# Reading a Binder Interface, One Mutation at a Time

What are we trying to bind? The target is a DUF190 domain-containing protein from Candidatus Bathyarchaeota archaeon, and DUF marks a domain of unknown function. The binder is a small helical protein of 91 residues.

The target's sequence is MPYKIDIYIGSDNKTRKISRDYLEKLKNWASKVFPAGYTLLKGKGFYNGGSEDSIIVTVLSPENFPLKDEIEFLKRALGQEAILLSKSYIELQVI

The starting design's sequence is MTAPEEIRVLARRYFRGEISRDEFADGLADVVARHADAGMKVSAILDAIESEARAAGIEDDDINDAIFLTFNALMEEPYKGFFERQRRKQQ

Folding the sequences together gives this model.
Amino acid sequence: MPYKIDIYIGSDNKTRKISRDYLEKLKNWASKVFPAGYTLLKGKGFYNGGSEDSIIVTVLSPENFPLKDEIEFLKRALGQEAILLSKSYIELQVI
Amino acid sequence: MTAPEEIRVLARRYFRGEISRDEFADGLADVVARHADAGMKVSAILDAIESEARAAGIEDDDINDAIFLTFNALMEEPYKGFFERQRRKQQ
């Protein structure tokens, strides 16, 4: 059963930005966890009159698999307090 | 020794400057290969690295780099089964 997997990652806590090094660590992680491919989306979170740059790693997967340990490494490697994981059942067709 | 205990010793040597970054990465690969079938708690591995880094006064960016090197070792082919085995156990 196919899934849409979305992983929401905030800006670097120290710089409040998404630096080249931060992004390269994320991309290297994603390429190893999702060797069949992934998409990066840039976004902003809005709260309390402010905003924060964010990145969403999006994967369309023909199957579900647990990612808890892989995401824990990402969280610690990026110095993040939390990373949000969203999974949705989808209809997926490759043409 | 367990894999987290070996990684703690290896990380201590690395953060003290006794071994290079490449020697640390090679040592991680060796530990992972020898413990591939035993199972390893990810939290114990991460805590071992972070506690040794803090004891040595290592800056956050260098701690994060060491964690990244450890993730790479766990994703190498002999250890690739670790994450797959962990997933099976959680099903």

Where does the binder sit? It covers a patch built from two stretches of the target. One holds basic and aromatic residues on a helix: K25, N28, W29, K32 and V33. The other runs from the loop at N64-L67 into the helix carrying D69, E70, E72, F73, R76 and A77. The patch is therefore greasy in places, with positive and negative charges around it. The binder meets it mainly with its helices 3, 4 and 5.

Every structure and every ranking here is a computer model's prediction, and no experiment has tested any of them.

Each design below is compared with the reference, meaning the best design so far. The starting design is the first reference.

## 1. Position 66, helix 4

What does a slightly larger greasy residue do where the binder doesn't touch the target? The mutation is A66->V. It outperforms the reference in silico, and becomes the new reference. Neither A66 nor V66 has a steady contact with the target. Nearby, the binder's D65 gains a salt bridge with the target's K25, while I67 loses its packing on F73. The new charge pairing may contribute, but position 66 itself offers no direct explanation.

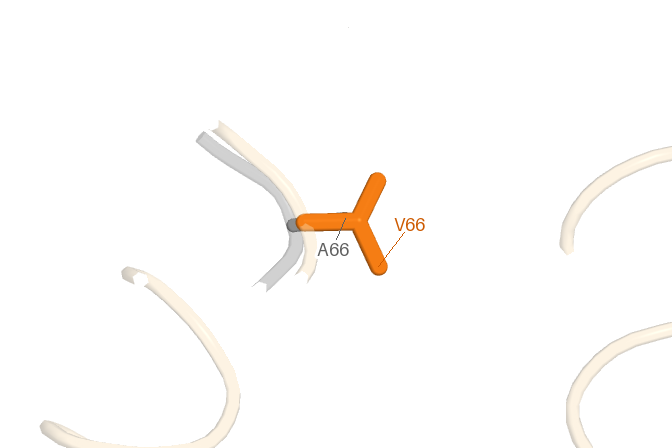
A66->V on the binder, with the old side chain in gray and the new one in orange; target residues are blue in these close-ups, but none is near enough to be drawn here. In every panel, a dashed line is a polar contact in that particular model; a bond that most other predictions lack is treated as absent in the text.

## 2. Positions 61 and 67, helix 4

Can one acid replace another while a large greasy residue shrinks? The mutations are D61->E and I67->A. The design ranks level with the reference, which stays. The binder's D61 packs on the target's K14 and forms a salt bridge with it; E61 only grazes that lysine. A67 still packs on R76 and A77, as I67 does. Perhaps the smaller side chain is enough there, though the two changes are not separated.

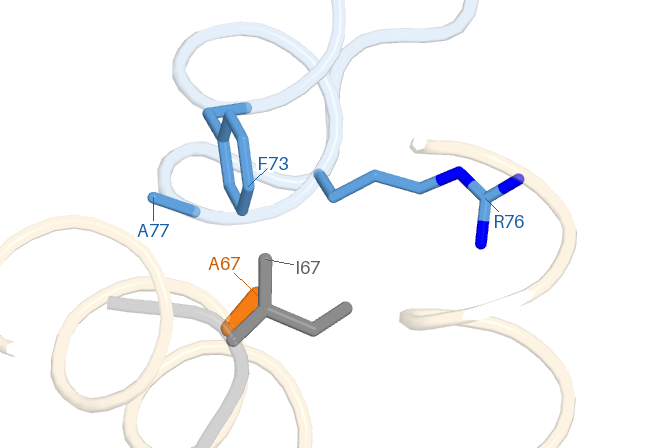
I67->A on the binder, beside the target's F73, R76 and A77.

## 3. Positions 43 and 83, helices 3 and 5

Does more greasy surface help? The mutations are S43->L and F83->W. There is no clear predicted gain or loss, so the reference stands. L43 packs on the target's E72, where S43 has only slight contact with R76. W83 keeps the packing on D69 and E70 but gives up F73, and the binder's Q90 now packs on P66. New contacts and a lost one may roughly cancel.

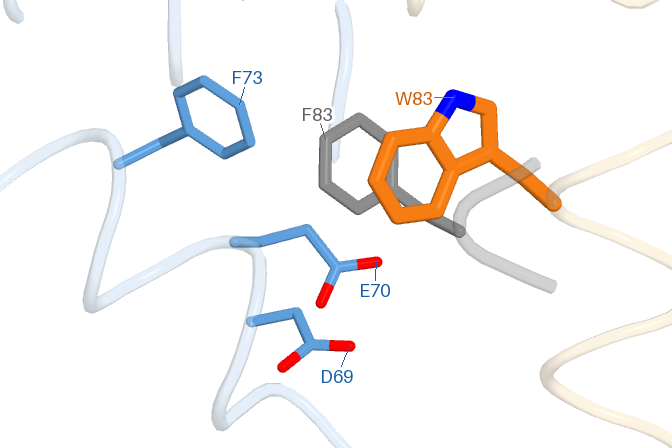
F83->W on the binder, beside the target's D69, E70 and F73.

## 4. Position 87, helix 5

What if a long, positive side chain becomes aromatic? The mutation is R87->F. In silico it matches the reference, which is kept. R87 packs on the target's F65 and P66 and forms a salt bridge with E70. F87 packs on D69 instead, and packing by the binder's L74, M75 and F83 thins out. These losses would suggest a worse design, so the contacts do not explain the even result.

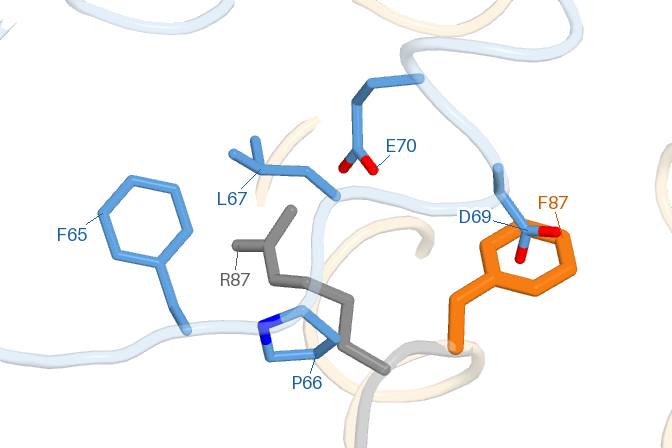
R87->F on the binder, beside the target's F65, P66, L67, D69 and E70.

## 5. Position 67 again, helix 4

Alanine has been tried here; what about proline? The mutation is I67->P. This design underperforms the reference and is set aside. P67 still packs on the target's R76 and A77, but the binder's N64 and F68 both lose their packing on A77, while N72 gains a hydrogen bond to N28. Proline fits poorly within a helix, so the likely problem is the backbone rather than the side chain's own contacts.

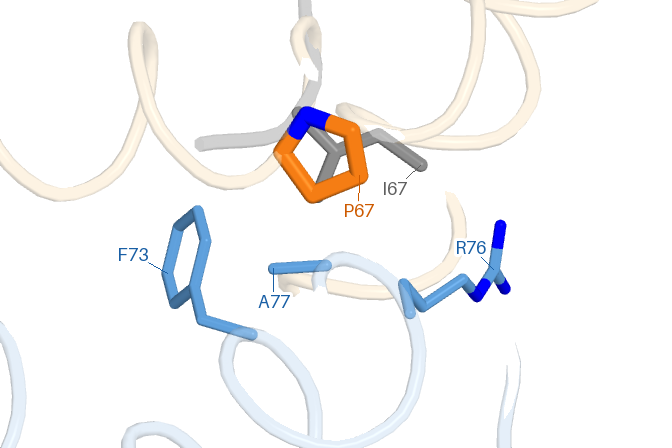
I67->P on the binder, beside the target's F73, R76 and A77.

## 6. Position 50, helix 3

Can an aromatic ring stand in for an acid facing an arginine? The mutation is E50->F. The model predicts a loss, and the reference remains. E50 forms a salt bridge with the target's R76; F50 packs on the same arginine without pairing its charge. That missing negative charge is a plausible reason for the drop.

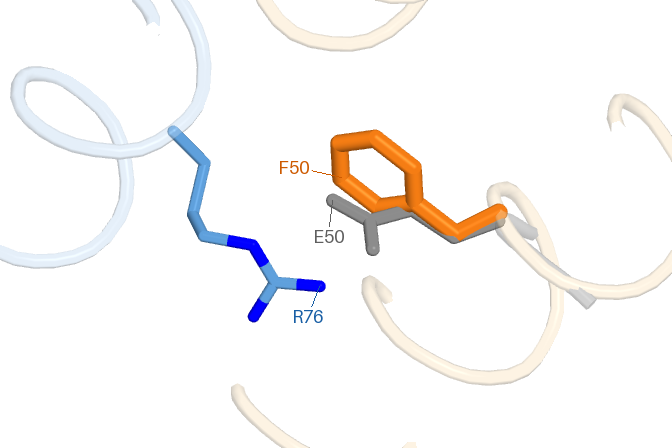
E50->F on the binder, beside the target's R76.

## 7. Positions 26 and 60, helices 2 and 4

What happens when an acid is lengthened far from the target and another, at the interface's edge, has its charge reversed? The mutations are D26->E and D60->R. Together they outperform the reference, and both are carried forward. Position 26 has no steady target contact before or after. D60 has slight contact with the target's K14, and R60 has slight contact with R76. Elsewhere, the binder's Q86 gains a hydrogen bond to D69. An arginine near another arginine is no obvious benefit, so the contacts leave the gain largely unexplained, and neither mutation can claim it.

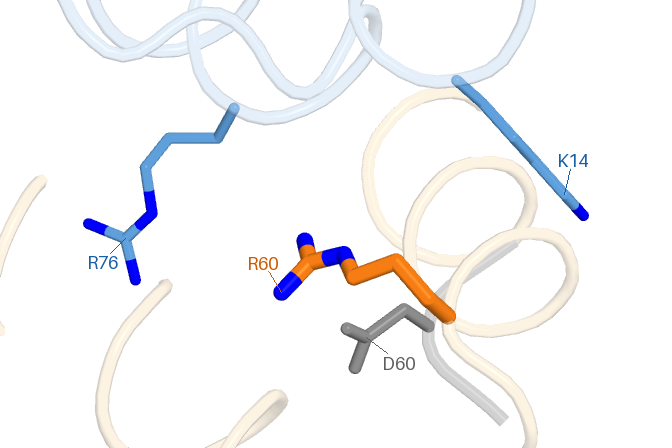
D60->R on the binder, beside the target's K14 and R76.

## 8. Position 76, the loop after helix 4

Does an acid matter when it sits in a loop? The mutation is E76->S. It brings a predicted loss, and the reference holds. E76 forms a salt bridge with the target's K32, whereas S76 has no steady contact. Hydrogen bonds from the binder's Q86 to D69 and from R87 to the backbone of P66 also disappear. Serine carries no charge to pair with the lysine, which probably costs the design something.

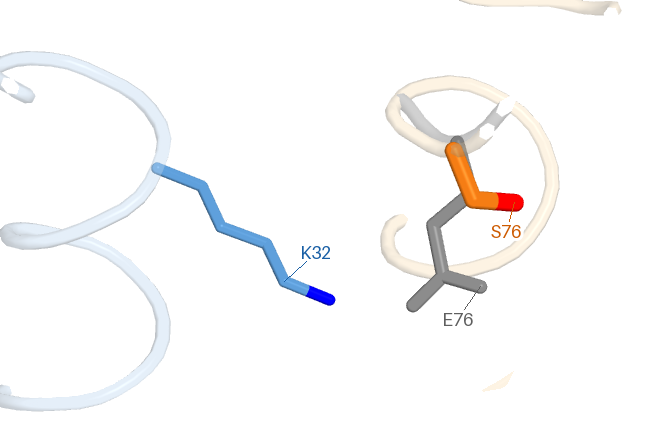
E76->S on the binder, beside the target's K32.

## 9. Position 87 again, helix 5

Phenylalanine has been tried here; will a short polar residue do? The mutation is R87->N. The design ranks below the reference and goes no further. R87 packs on the target's F65 and P66, hydrogen-bonds to the backbone of P66 and pairs with E70. N87 keeps only the packing on P66. Phenylalanine also lacks the charge, yet it held level, so the loss here may reflect asparagine lacking both charge and bulk.

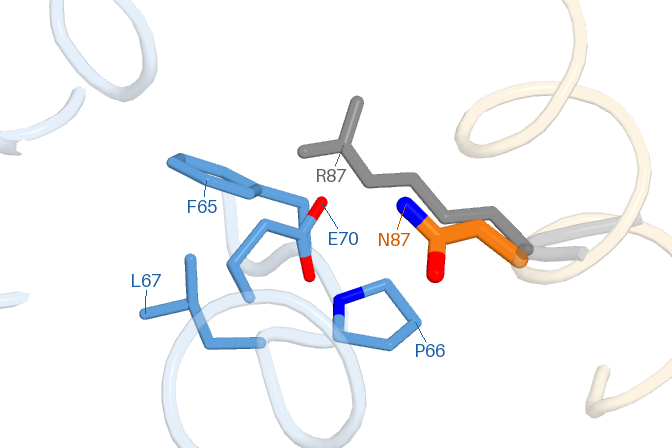
R87->N on the binder, beside the target's F65, P66, L67 and E70.

## 10. Position 68, helix 4

How much does one aromatic side chain contribute? The mutation is F68->Q. The design falls far below the reference, which stays in place. F68 packs on the target's K25, N28 and A77, but Q68 makes only faint contact with K25 and A77. The binder's D65 also loses its salt bridge with K25, and Q86 its hydrogen bond to D69, though D61 now packs on K14. A polar side chain seems a poor replacement for a greasy aromatic one here.

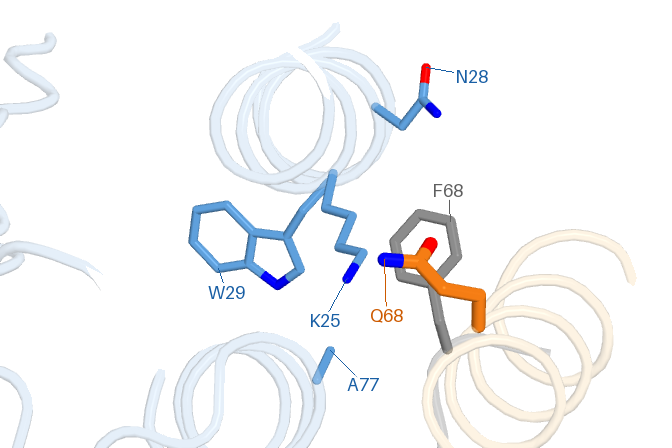
F68->Q on the binder, beside the target's K25, N28, W29 and A77.

## 11. Positions 64 and 71, helix 4

What if an amide becomes an acid and a nearby aromatic becomes an amide? The mutations are N64->D and F71->N. Together they bring a large predicted loss, so the reference is unchanged. In the reference, N64 packs on the target's A77, and F71 packs on W29, K32, V33 and F73. The model can no longer place the altered binder reliably, so its new contacts can't be read. Losing the broad aromatic surface of F71 is a likely contributor, but the pair was not split.

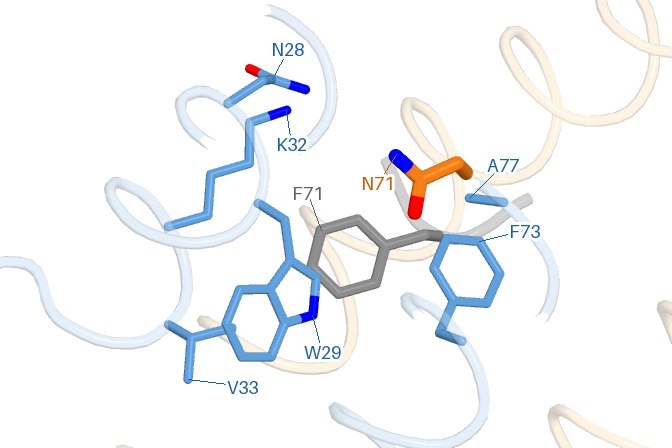
F71->N on the binder, beside the target's N28, W29, K32, V33, F73 and A77.

## 12. Position 50 again, helix 3

Suppose the acid is cut back to almost nothing. The mutation is E50->A; how does it fare? Far worse than the reference, which is retained. The salt bridge with the target's R76 is gone, and A50 hardly contacts that arginine. Phenylalanine, which at least packs on R76, fell less far, suggesting that both charge and contact count here.

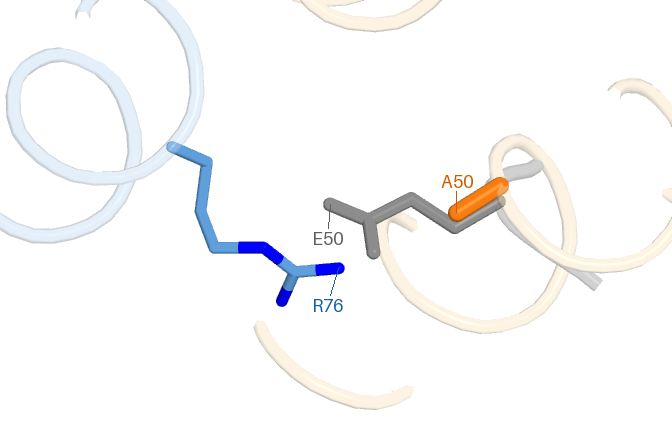
E50->A on the binder, beside the target's R76.

## 13. Positions 50 and 75, helices 3 and 4

Could a greasy residue serve at 50 while proline enters helix 4? The mutations are E50->L and M75->P. The design underperforms by a wide margin, and the reference stays. E50 pairs with the target's R76 and M75 packs on K32, but the model gives no dependable placement for the mutated binder. Losing the acid and putting proline in a helix are both plausible causes, and this design can't tell them apart.

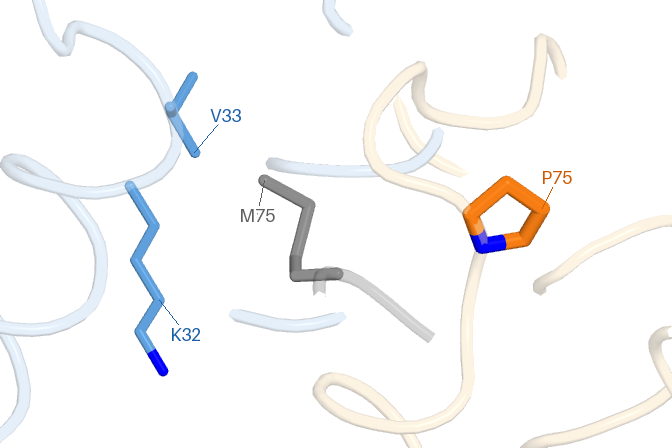
M75->P on the binder, with the variant laid onto the earlier design's pose, beside the target's K32 and V33.

## 14. Position 82, helix 5

Can a residue matter if it has only slight contact with the target? The mutation is F82->A. The model ranks it below the reference, which is kept. F82 only just reaches the target's F73, and A82 has no steady contact. Yet the binder's F83 loses its packing on D69 and E70, and M75 its packing on K32, while R87 gains packing on D69. Removing a large ring may disturb its neighbours more than it costs in direct contact.

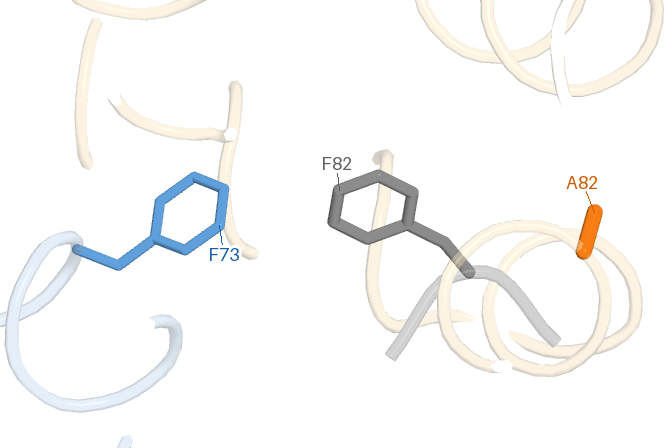
F82->A on the binder, beside the target's F73.

## 15. Position 15, helix 1

What can a mutation do well away from the interface? The mutation is F15->H. It far outperforms the reference in silico, and becomes the new one. Neither side chain has a steady target contact. Elsewhere, the binder's S43 packs on E72, E50 packs on R76, and N72 hydrogen-bonds to N28. Against that, V42 loses packing on E72, I67 on A77, and Q86 its hydrogen bond to D69. This mixed exchange does not explain so large a gain.

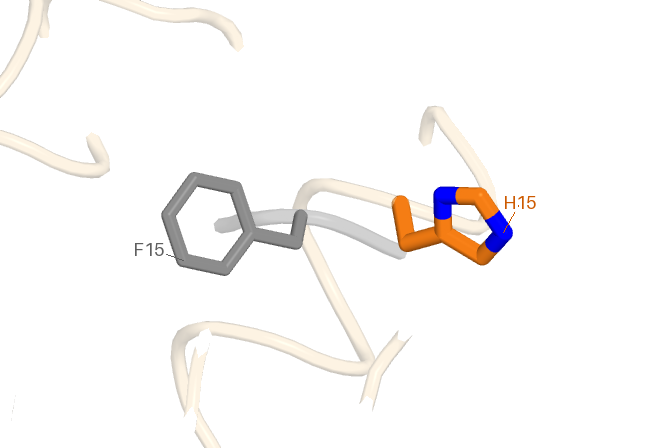
F15->H on the binder, with no target residue near enough to be drawn.

## 16. Position 61 again, helix 4

Glutamate has been tried here alongside another change; what if the side chain goes altogether? The mutation is D61->G. The outcome is a near tie, so the reference stands. D61 forms a salt bridge with the target's K14, while G61 scarcely contacts it. The binder's D65 also ends up close to the target's D21, which has the same charge. The K14 pairing is apparently worth little in this model.

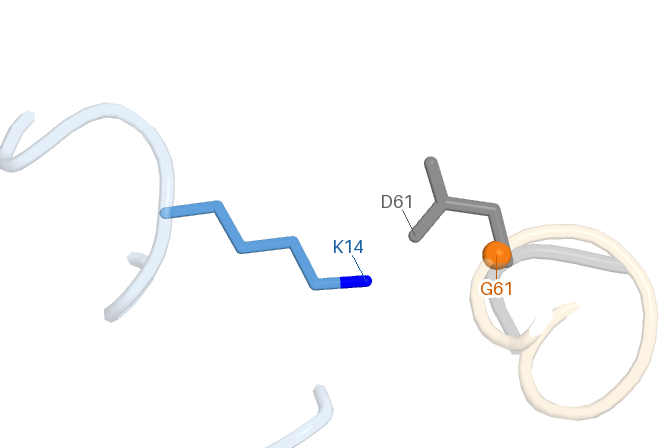
D61->G on the binder, beside the target's K14.

## What this target wants from a binder

The best design overall carries A66->V, D26->E, D60->R and F15->H, and is predicted to be far better than the starting design. Its sequence is MTAPEEIRVLARRYHRGEISRDEFAEGLADVVARHADAGMKVSAILDAIESEARAAGIERDDINDVIFLTFNALMEEPYKGFFERQRRKQQ

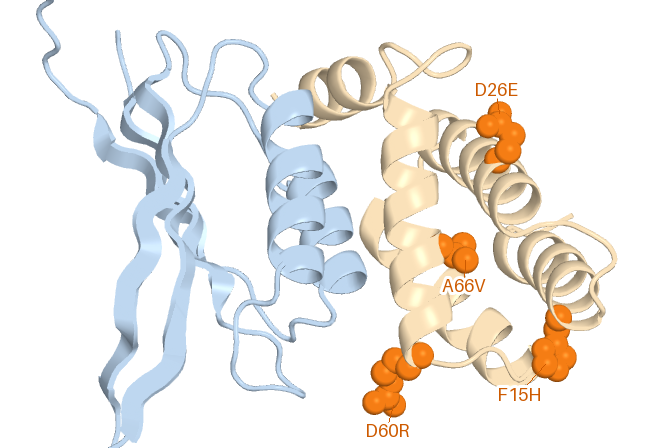
The whole complex, with the target in pale blue, the binder in pale orange and the side chains that differ from the start as orange spheres.

So what do the predictions favor? First, a large aromatic at binder position 68, against the target's K25, N28 and A77. Phenylalanine at 71 probably matters too, against W29, K32, V33 and F73, though it was only tested together with N64->D.

Next, keep acids facing the target's basic residues. Glutamate at 50 suits R76, and every replacement tried there ranked lower, one of them in a pair. Glutamate at 76 suits K32. The acid at 61 seems more dispensable, despite its pairing with K14.

At 87, arginine or phenylalanine is favored over asparagine. At 67, alanine appears tolerated, but proline is not. It seems wise to avoid proline within these helices, and to keep the bulky ring at 82 even though it has little contact with the target.

Finally, look beyond the interface. All the gains came from designs whose mutations made little or no direct contact with the target, and the contacts do not fully explain why.